Side-chain swaps in a minibinder against a Fusobacterium RidA family protein

The target was a RidA family protein from Fusobacterium.

Target sequence: MKKIVYNVPENTRMTFPFSHAAEADGVIYLSGQPSMNLATGEFIDGNFEEQFEQCFKNLEAVLKAAELDNSNVIKCTVFLTDMRDFPLMNELYKKKFKNPYPARSCFSVTGLPMGAKVEIEMIAKR

Starting binder sequence: GKVYKSVDELFEALEKVAENPGLNMYAYSIVLQLENKMPPEKTLKAMERALRQAEKLGDKESAQIVRDIIKSFEEMNQ

A model of the two together, with the target as the first chain:
Amino acid sequence: MKKIVYNVPENTRMTFPFSHAAEADGVIYLSGQPSMNLATGEFIDGNFEEQFEQCFKNLEAVLKAAELDNSNVIKCTVFLTDMRDFPLMNELYKKKFKNPYPARSCFSVTGLPMGAKVEIEMIAKR
Amino acid sequence: GKVYKSVDELFEALEKVAENPGLNMYAYSIVLQLENKMPPEKTLKAMERALRQAEKLGDKESAQIVRDIIKSFEEMNQ
């Protein structure tokens, strides 16, 4: 198996024990993204919509690094810390894709990194 | 407290903070902001967030490192 990885930005002083995405056999697994701007490092600690939009901006930047876009996404998993955000999440989410939509899981967890309200991960296919 | 005299010394201090798994995302936020020369007030907010988290975790060593980082960074930006 050949593993190709993608990071945004590609070069930074500090490293984590994960890549922003890993690809094998044309399937791309994207790391979950909370609302920390990948380019600047700023954590967006605003309302749900602001955090959701930053998560997608991050994921779209990682897809672009792999020369893909939202149409390549086959699975999303949405982690929430409060299911009361589900209706707004669903409104924002449907604008990110066209039919046919990717598969989706959504559920709440007790906490997310940096105290985020939302984190999103994706699987994409070339 | 320790006085850091350059951004490189801040990076080294942040690497030690990042050894705590509960703080590594906070340290990374600060590192990226320093690398991109973000407005000092935003970088200070990230440092204060890291300090509050270190205190919440009871990591006294990291909390002190972050306090020293904040003081040194403020002096660099006078």
């Amino acid at each position: 198996m050949k593993k190709i990885v993608y990071n945004v930005p590609e070069n930074t002083r500090m490293t984590f024990p994960f890549s922003h995405a890993a690809e094998a056999d044309g399937v791309i697994y994207l790391s979950g993204q909370p609302s920390m701007n990948l380019a600047t490092g700023e954590f967006i600690d605003g309302n749900f919509e602001e955090q959701f939009e930053q998560c997608f901006k991050n994921l779209e930047a990682v897809l672009k690094a792999a020369e893909l876009d939202n149409s390549n996404v086959i699975k999303c998993t949405v982690f929430l810390t409060d299911m009361r955000d589900f209706p707004l999440m669903n409104e924002l989410y449907k604008k990110k894709f066209k039919n046919p939509y990717p598969a989706r899981s959504c559920f709440s967890v007790t906490g997310l990194p940096m105290g985020a309200k939302v984190e999103i991960e994706m699987i994409a296919k070339r | 407290g320790k006085v850091y005299k350059s951004v490189d010394e801040l990076f080294e201090a942040l690497e030690k903070v990042a050894e705590n798994p509960g703080l590594n995302m906070y340290a990374y936020s600060i590192v990226l902001q320093l690398e991109n020369k973000m407005p000092p007030e935003k970088t200070l907010k990230a440092m204060e967030r890291a300090l509050r988290q270190a205190e919440k975790l009871g990591d006294k060593e990291s909390a002190q490192i972050v306090r020293d980082i904040i003081k040194s960074f403020e002096e660099m930006n006078q």

All structures and binding changes described here were predicted by a computational model, and none was measured.

The first round tried L32D in the binder's second helix, where Leu32 had rested against target Gly41. The swap was a large predicted loss for binding and was dropped. Asp32 still touched Gly41, but binder Glu35 lost its hydrogen bonds to target Thr12 and the Arg13 backbone. A short, charged side chain was probably costly to bury against this loop.

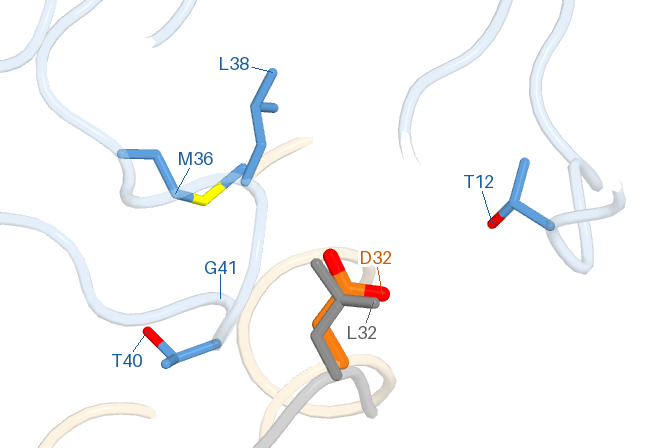
L32D beside target Thr12, Met36, Leu38, Thr40 and Gly41, with the old side chain in gray, the new one in orange and the target's residues in blue. Dashes in these pictures mark polar contacts in a single prediction; the text counts only contacts that most of the models share.

Round 2 tried E15D in the first helix, where Glu15 only grazed target Arg13 and Met14. With this swap, the predicted interaction was essentially undisturbed, and the starting design stayed. Asp15 formed a salt bridge with Arg13, but such pairs may gain little at an interface's edge, where water competes for both charges.

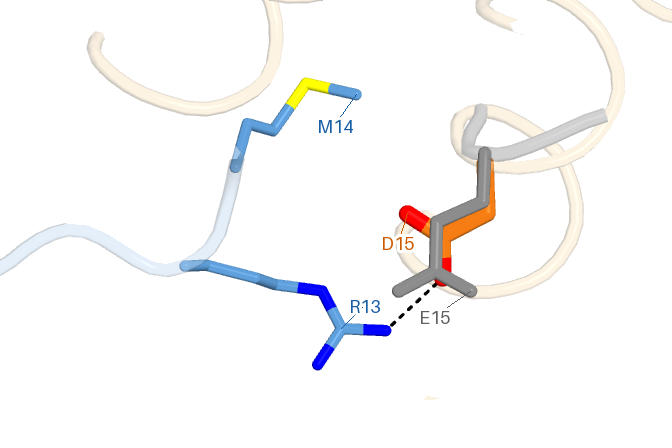
E15D with target Arg13 and Met14.

Round 3 made N24Q in the second helix, where Asn24 lay against target Phe16. The prediction was a better binder, and it became the best design so far. Gln24 kept the Phe16 contact and hydrogen-bonded to the backbone of target Thr15, probably thanks to its longer reach. Binder Leu32 also gained contact with target Thr40, while binder Glu35 lost its bond to target Thr12.

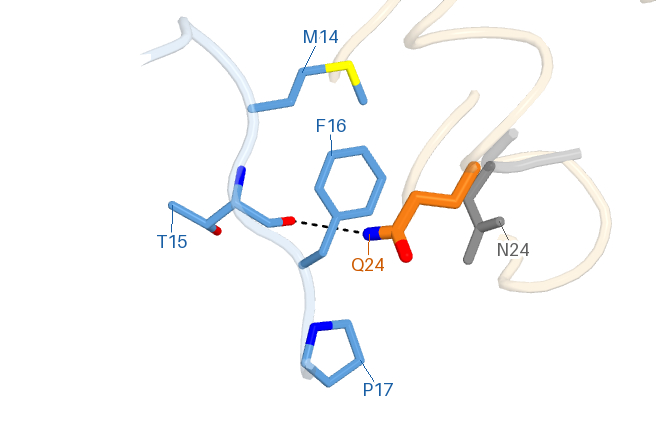
N24Q with target Met14, Thr15, Phe16 and Pro17.

Round 4 tested Q33Y, replacing a second-helix glutamine that sat against target Gly41. Predicted binding fell far below the best design so far, and the swap was discarded. Tyr33 spread over target Thr40, Gly41 and Glu42, but binder Ala27, Tyr28 and Lys42 lost their packing on target Met14, Thr12 and Glu42, respectively. The bulky ring may have disturbed the fit along the helix.

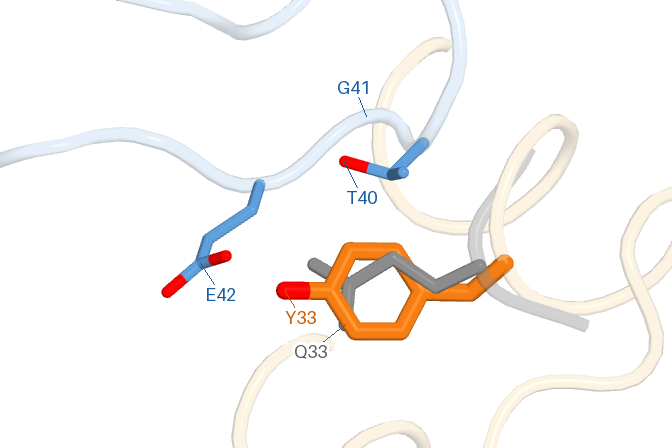
Q33Y with target Thr40, Gly41 and Glu42.

Round 5 combined A27V and Q64E. Ala27, in the second helix, touched target Met14, while Gln64, in the fourth, had no lasting target contact. The variant was predicted to bind about as strongly and was not kept. Val27 still met Met14, Glu64 found no steady partner, and binder Gln24 slipped off target Phe16. The extra bulk at 27 seemed to be tolerated.

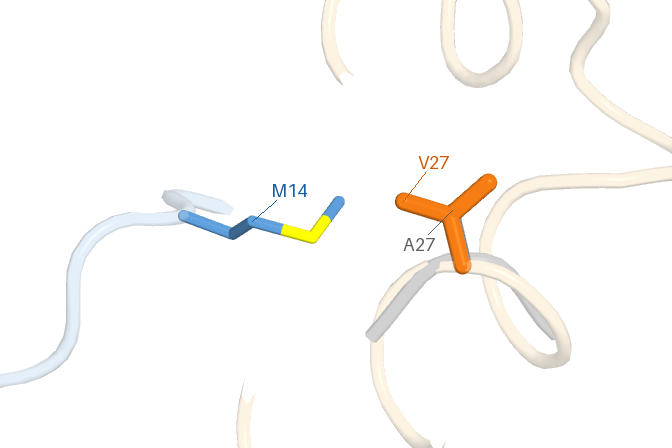
A27V with target Met14.

Round 6 paired M38S and K45Y. Met38, in a binder loop, lay on target Thr40, and Lys45, in the third helix, brushed target Asp45. The pair was neutral for predicted binding and was set aside. Ser38 hardly reached Thr40, while Tyr45 leaned on Asp45 and hydrogen-bonded to it. Binder Arg49 gained a bond to the target Met114 backbone, but binder Met25 left target Pro34 and Met36. Gains and losses may have cancelled.

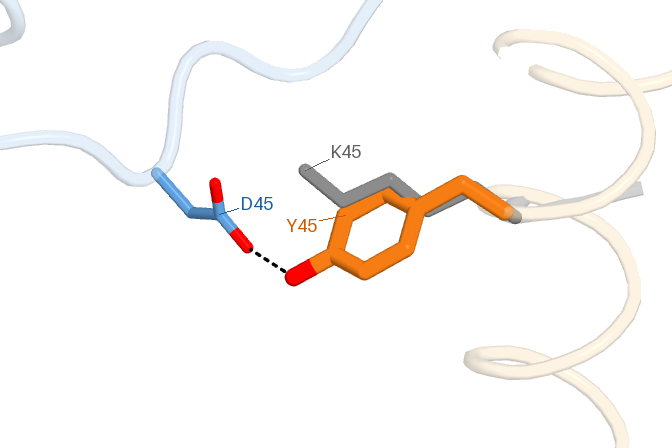
K45Y with target Asp45.

Round 7 tried F11L in the first helix, where Phe11 rested on target Arg13. The swap left the modelled interaction about as strong and was not adopted. Leu11 also rested on Arg13, suggesting that an aromatic ring was unnecessary. Binder Glu15 gained a salt bridge to that arginine, and binder Ala27 lost contact with target Met14.

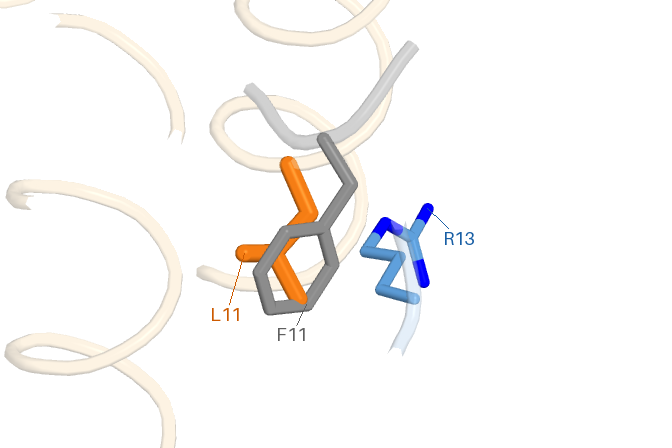
F11L with target Arg13.

Round 8 tried F11Y at the same contact with target Arg13. This was probably a neutral change for predicted binding, so Phe11 stayed. Tyr11 packed on Arg13 too, with no new bond from its hydroxyl. Any fairly large, mostly nonpolar side chain might have served here.

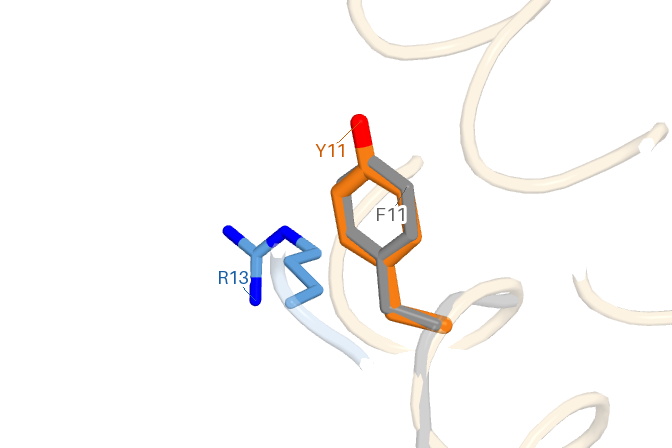
F11Y with target Arg13.

Round 9 combined M38F and K45R, replacing the methionine on target Thr40 and the lysine that skimmed target Asp45. The result was a large predicted loss relative to the best design so far, and both were dropped. Phe38 touched target Thr40 and Glu42, while Arg45 held no steady contact. Binder Lys42 lost its packing on target Glu42, and binder Arg49 its salt bridge to target Asp45. The ring may have crowded Lys42, though the two swaps could not be separated.

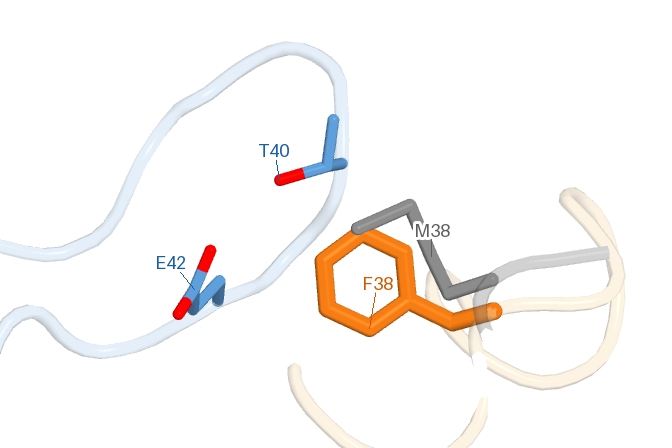
M38F with target Thr40 and Glu42.

Round 10 made E35F in the second helix, where Glu35 lay against target Arg13 and formed a salt bridge with it. The variant was predicted to bind less strongly and was rejected. Phe35 found no stable partner, and binder Ala27, Tyr28 and Val31 lost contacts with target Met14, Thr12 and Arg13, respectively. The acid had probably helped hold this target loop against the helix.

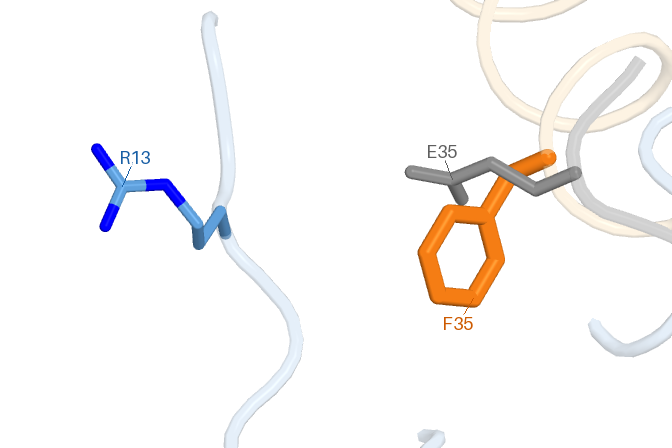
E35F with target Arg13.

Round 11 repeated E15D, now alongside Gln24, with Glu15 only just reaching target Arg13. The swap was neutral in the prediction and was left out. Asp15 again made a salt bridge to Arg13, and again the added pairing brought no evident benefit.

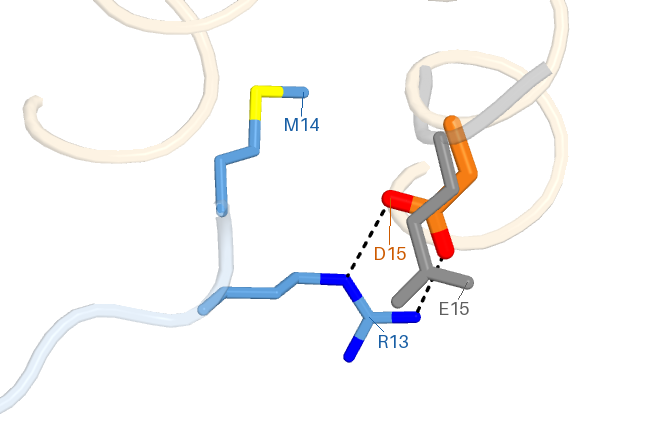
E15D with target Arg13 and Met14.

Round 12 tried M25R in the second helix, where Met25 nestled among target Pro34, Met36 and Met114. Due to this swap, the predicted interaction was severely undermined, and Met25 was retained. The binder shifted position, with Arg25 touching target Phe43, forming a salt bridge to target Asp45 and bonding to the Met114 backbone. Other contacts formed too, but binder Gln24, Tyr26 and Ala27 came off target Phe16, Met114 and Met14, respectively. The nonpolar patch probably could not accommodate a charge, and the new bonds did not compensate.

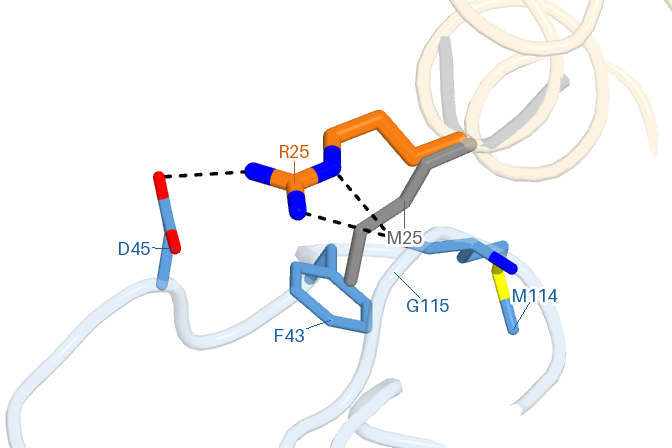
M25R with target Phe43, Asp45, Met114 and Gly115, the old binder laid onto the new pose.

Round 13 paired A18P and E35K. Ala18, in the first helix, touched target Met14, and Glu35 was paired with target Arg13. The model indicated a worse binder, and neither swap was kept. Pro18 had no steady contact, and Lys35 put a positive charge near Arg13. Binder Phe11, Ala27 and Tyr28 also lost contacts along that target loop. Charge repulsion, proline's disruption of a helix, or both could have been responsible.

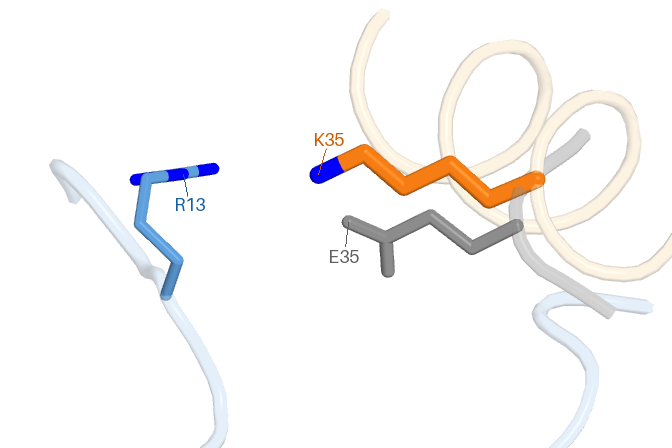
E35K with target Arg13.

Round 14 examined Y26I, at a second-helix tyrosine lying against target Met114. Predicted binding was far weaker than for the best design so far, so Tyr26 stayed. Ile26 still touched Met114, and the contacts did not explain the drop. A flat aromatic ring may simply have fitted the methionine better than a branched side chain.

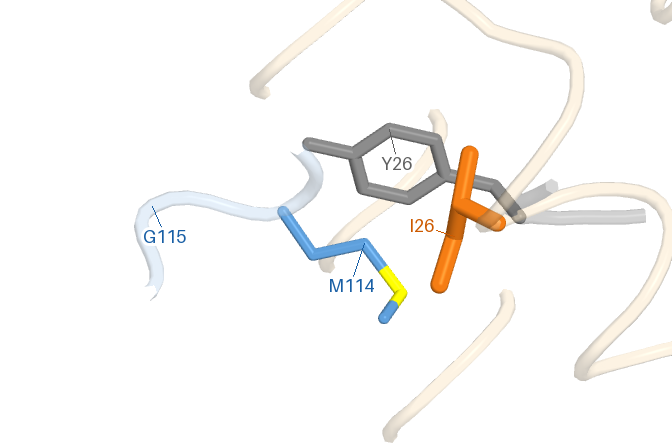
Y26I with target Met114 and Gly115.

Round 15 tried L32R, with Leu32 then resting on target Thr40 and Gly41. The variant was predicted to bind more strongly and became the best design so far. Arg32 packed against target Pro9, Thr12 and Gly41 and hydrogen-bonded to the backbones of target Leu38 and Ala39. Binder Ser29 and Gln33 gained contact with target Met36 and Glu42, respectively, though binder Met25 left Pro34 and Met36. Arginine probably succeeded by spanning the target loops and donating bonds to backbone carbonyls, which the short, negative aspartate could not do.

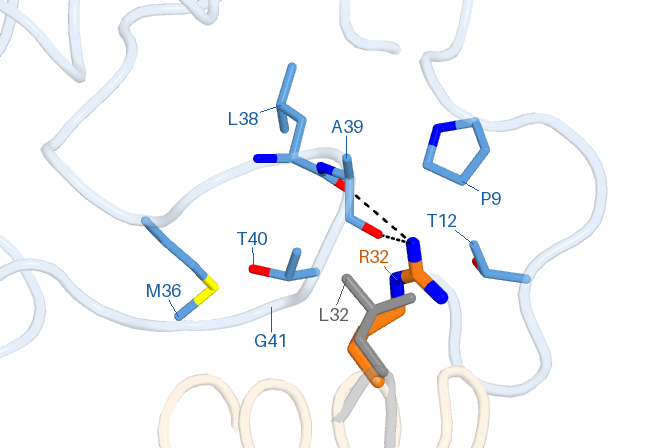
L32R with target Pro9, Thr12, Met36, Leu38, Ala39, Thr40 and Gly41.

Round 16 combined Q24S and R32L, replacing the glutamine on target Phe16 and the arginine bonded to target Leu38 and Ala39. Together they were a predicted loss for binding and were discarded. Ser24 still touched Phe16, but Leu32 reached only target Thr40 and Gly41, and the contacts recently gained by binder Ser29 and Gln33 disappeared. Losing the arginine fitted the previous round's result, although serine's share was unknown.

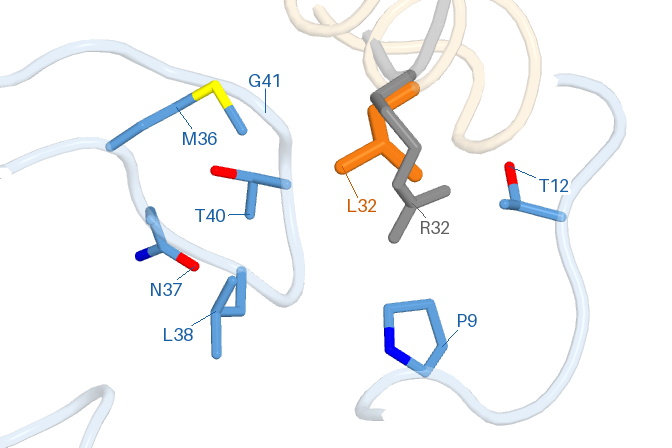
R32L with target Pro9, Thr12, Met36, Asn37, Leu38, Thr40 and Gly41.

Round 17 brought together G22Y and A27V in the second helix. Gly22 had no lasting target contact, and Ala27 by now only grazed target Met14. With these swaps, the predicted interaction was reinforced, and both entered the best design so far. Val27 packed against Met14, while Tyr22 made no steady contact. Binder Asn36 gained a bond to the target Thr40 backbone, and binder Met25 lost touch with target Pro113. Valine may have filled a gap, or replacing glycine may have steadied the helix. A27V had earlier been part of a neutral pair, so neither swap could take the credit alone.

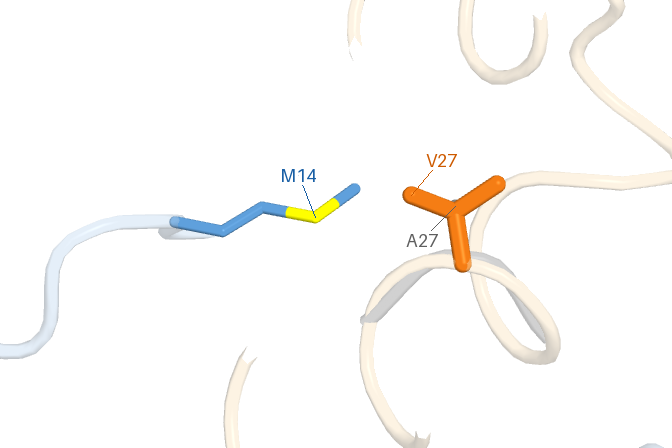
A27V with target Met14.

Round 18 tried E35M, where Glu35 lay against target Arg13 and hydrogen-bonded to its backbone. The prediction pointed to a worse binder, and Glu35 stayed. Met35 kept the packing but not the bond. Binder Gln33 traded contact with target Glu42 for a backbone bond to Thr40, and binder Arg32 lost its hold on target Thr12 and Leu38. As with phenylalanine and lysine, the missing carboxylate was a likely cause.

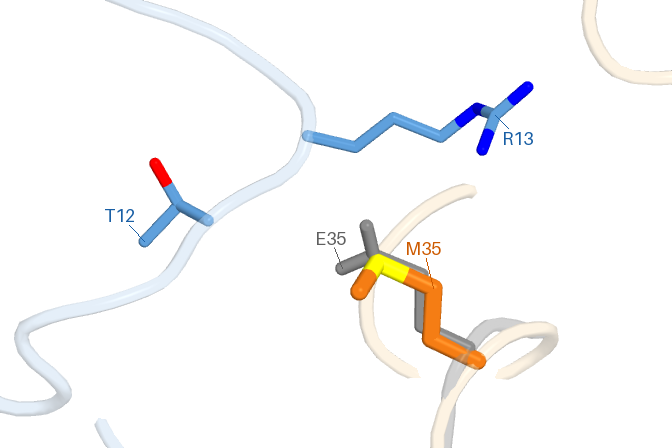
E35M with target Thr12 and Arg13.

Round 19 tested Y28E in the second helix, where Tyr28 lay across target Met14, Phe16 and Met36. Predicted binding fell below the best design so far, and the swap was dropped. Glu28 kept Phe16 and Met36 but lost Met14. Binder Met25 moved from target Phe16 to Pro113, while binder Ser29 and Arg32 lost target Met36 and Pro9, respectively. A smaller, charged side chain probably covered this greasy surface poorly.

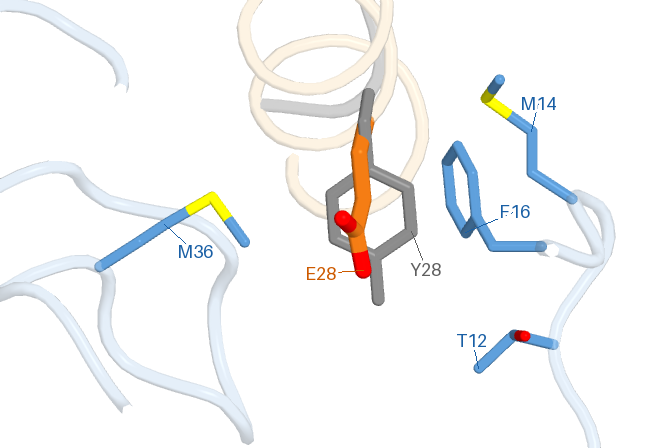
Y28E with target Thr12, Met14, Phe16 and Met36.

The best design overall came from round 17 and carried G22Y, N24Q, A27V and L32R. It was predicted to bind far better than the starting design, and its interface was modelled with confidence.

Final binder sequence: GKVYKSVDELFEALEKVAENPYLQMYVYSIVRQLENKMPPEKTLKAMERALRQAEKLGDKESAQIVRDIIKSFEEMNQ

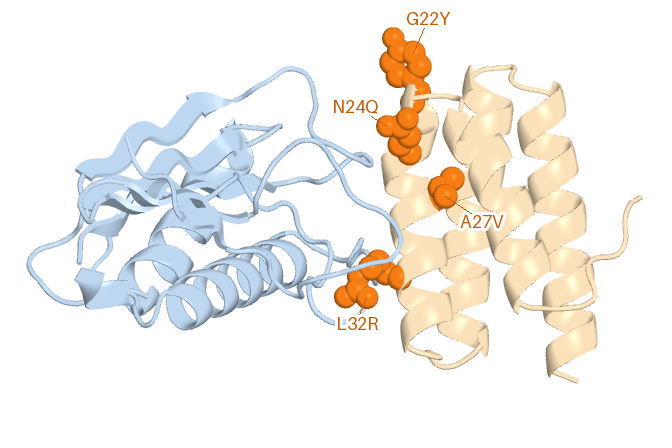
The final complex, with the target in pale blue, the binder in pale orange and the side chains that differ from the start as orange spheres.

Taken together, the predictions favored a binder that gripped the target's loops mainly through its second helix. On the nonpolar side, they favored methionine at binder position 25 against target Phe16 and Met114, tyrosine at 26 against Met114, and tyrosine at 28 across Met14, Phe16 and Met36. Glutamine was preferred to asparagine at 24, and valine at 27 against target Met14 helped or was at least tolerated, entering together with tyrosine at 22.

On the polar side, they favored arginine at binder position 32, reaching the backbone of target Leu38 and Ala39, and glutamate at 35 beside target Arg13. Binder Ser29 and Asn36 added bonds to the target backbone from Ala39 to Gly41. Binder Lys42 paired with target Glu42, and binder Lys45 and Arg49 with target Asp45. Binder positions 11 and 15 tolerated the conservative swaps tried.

The predictions argued against arginine at 25, isoleucine at 26, an acid at 28 or 32, tyrosine at 33 and removal of the acid at 35, and also against phenylalanine at 38 combined with arginine at 45. New salt bridges alone did not improve predicted binding, and they did not make up for disturbing the nonpolar core of the interface.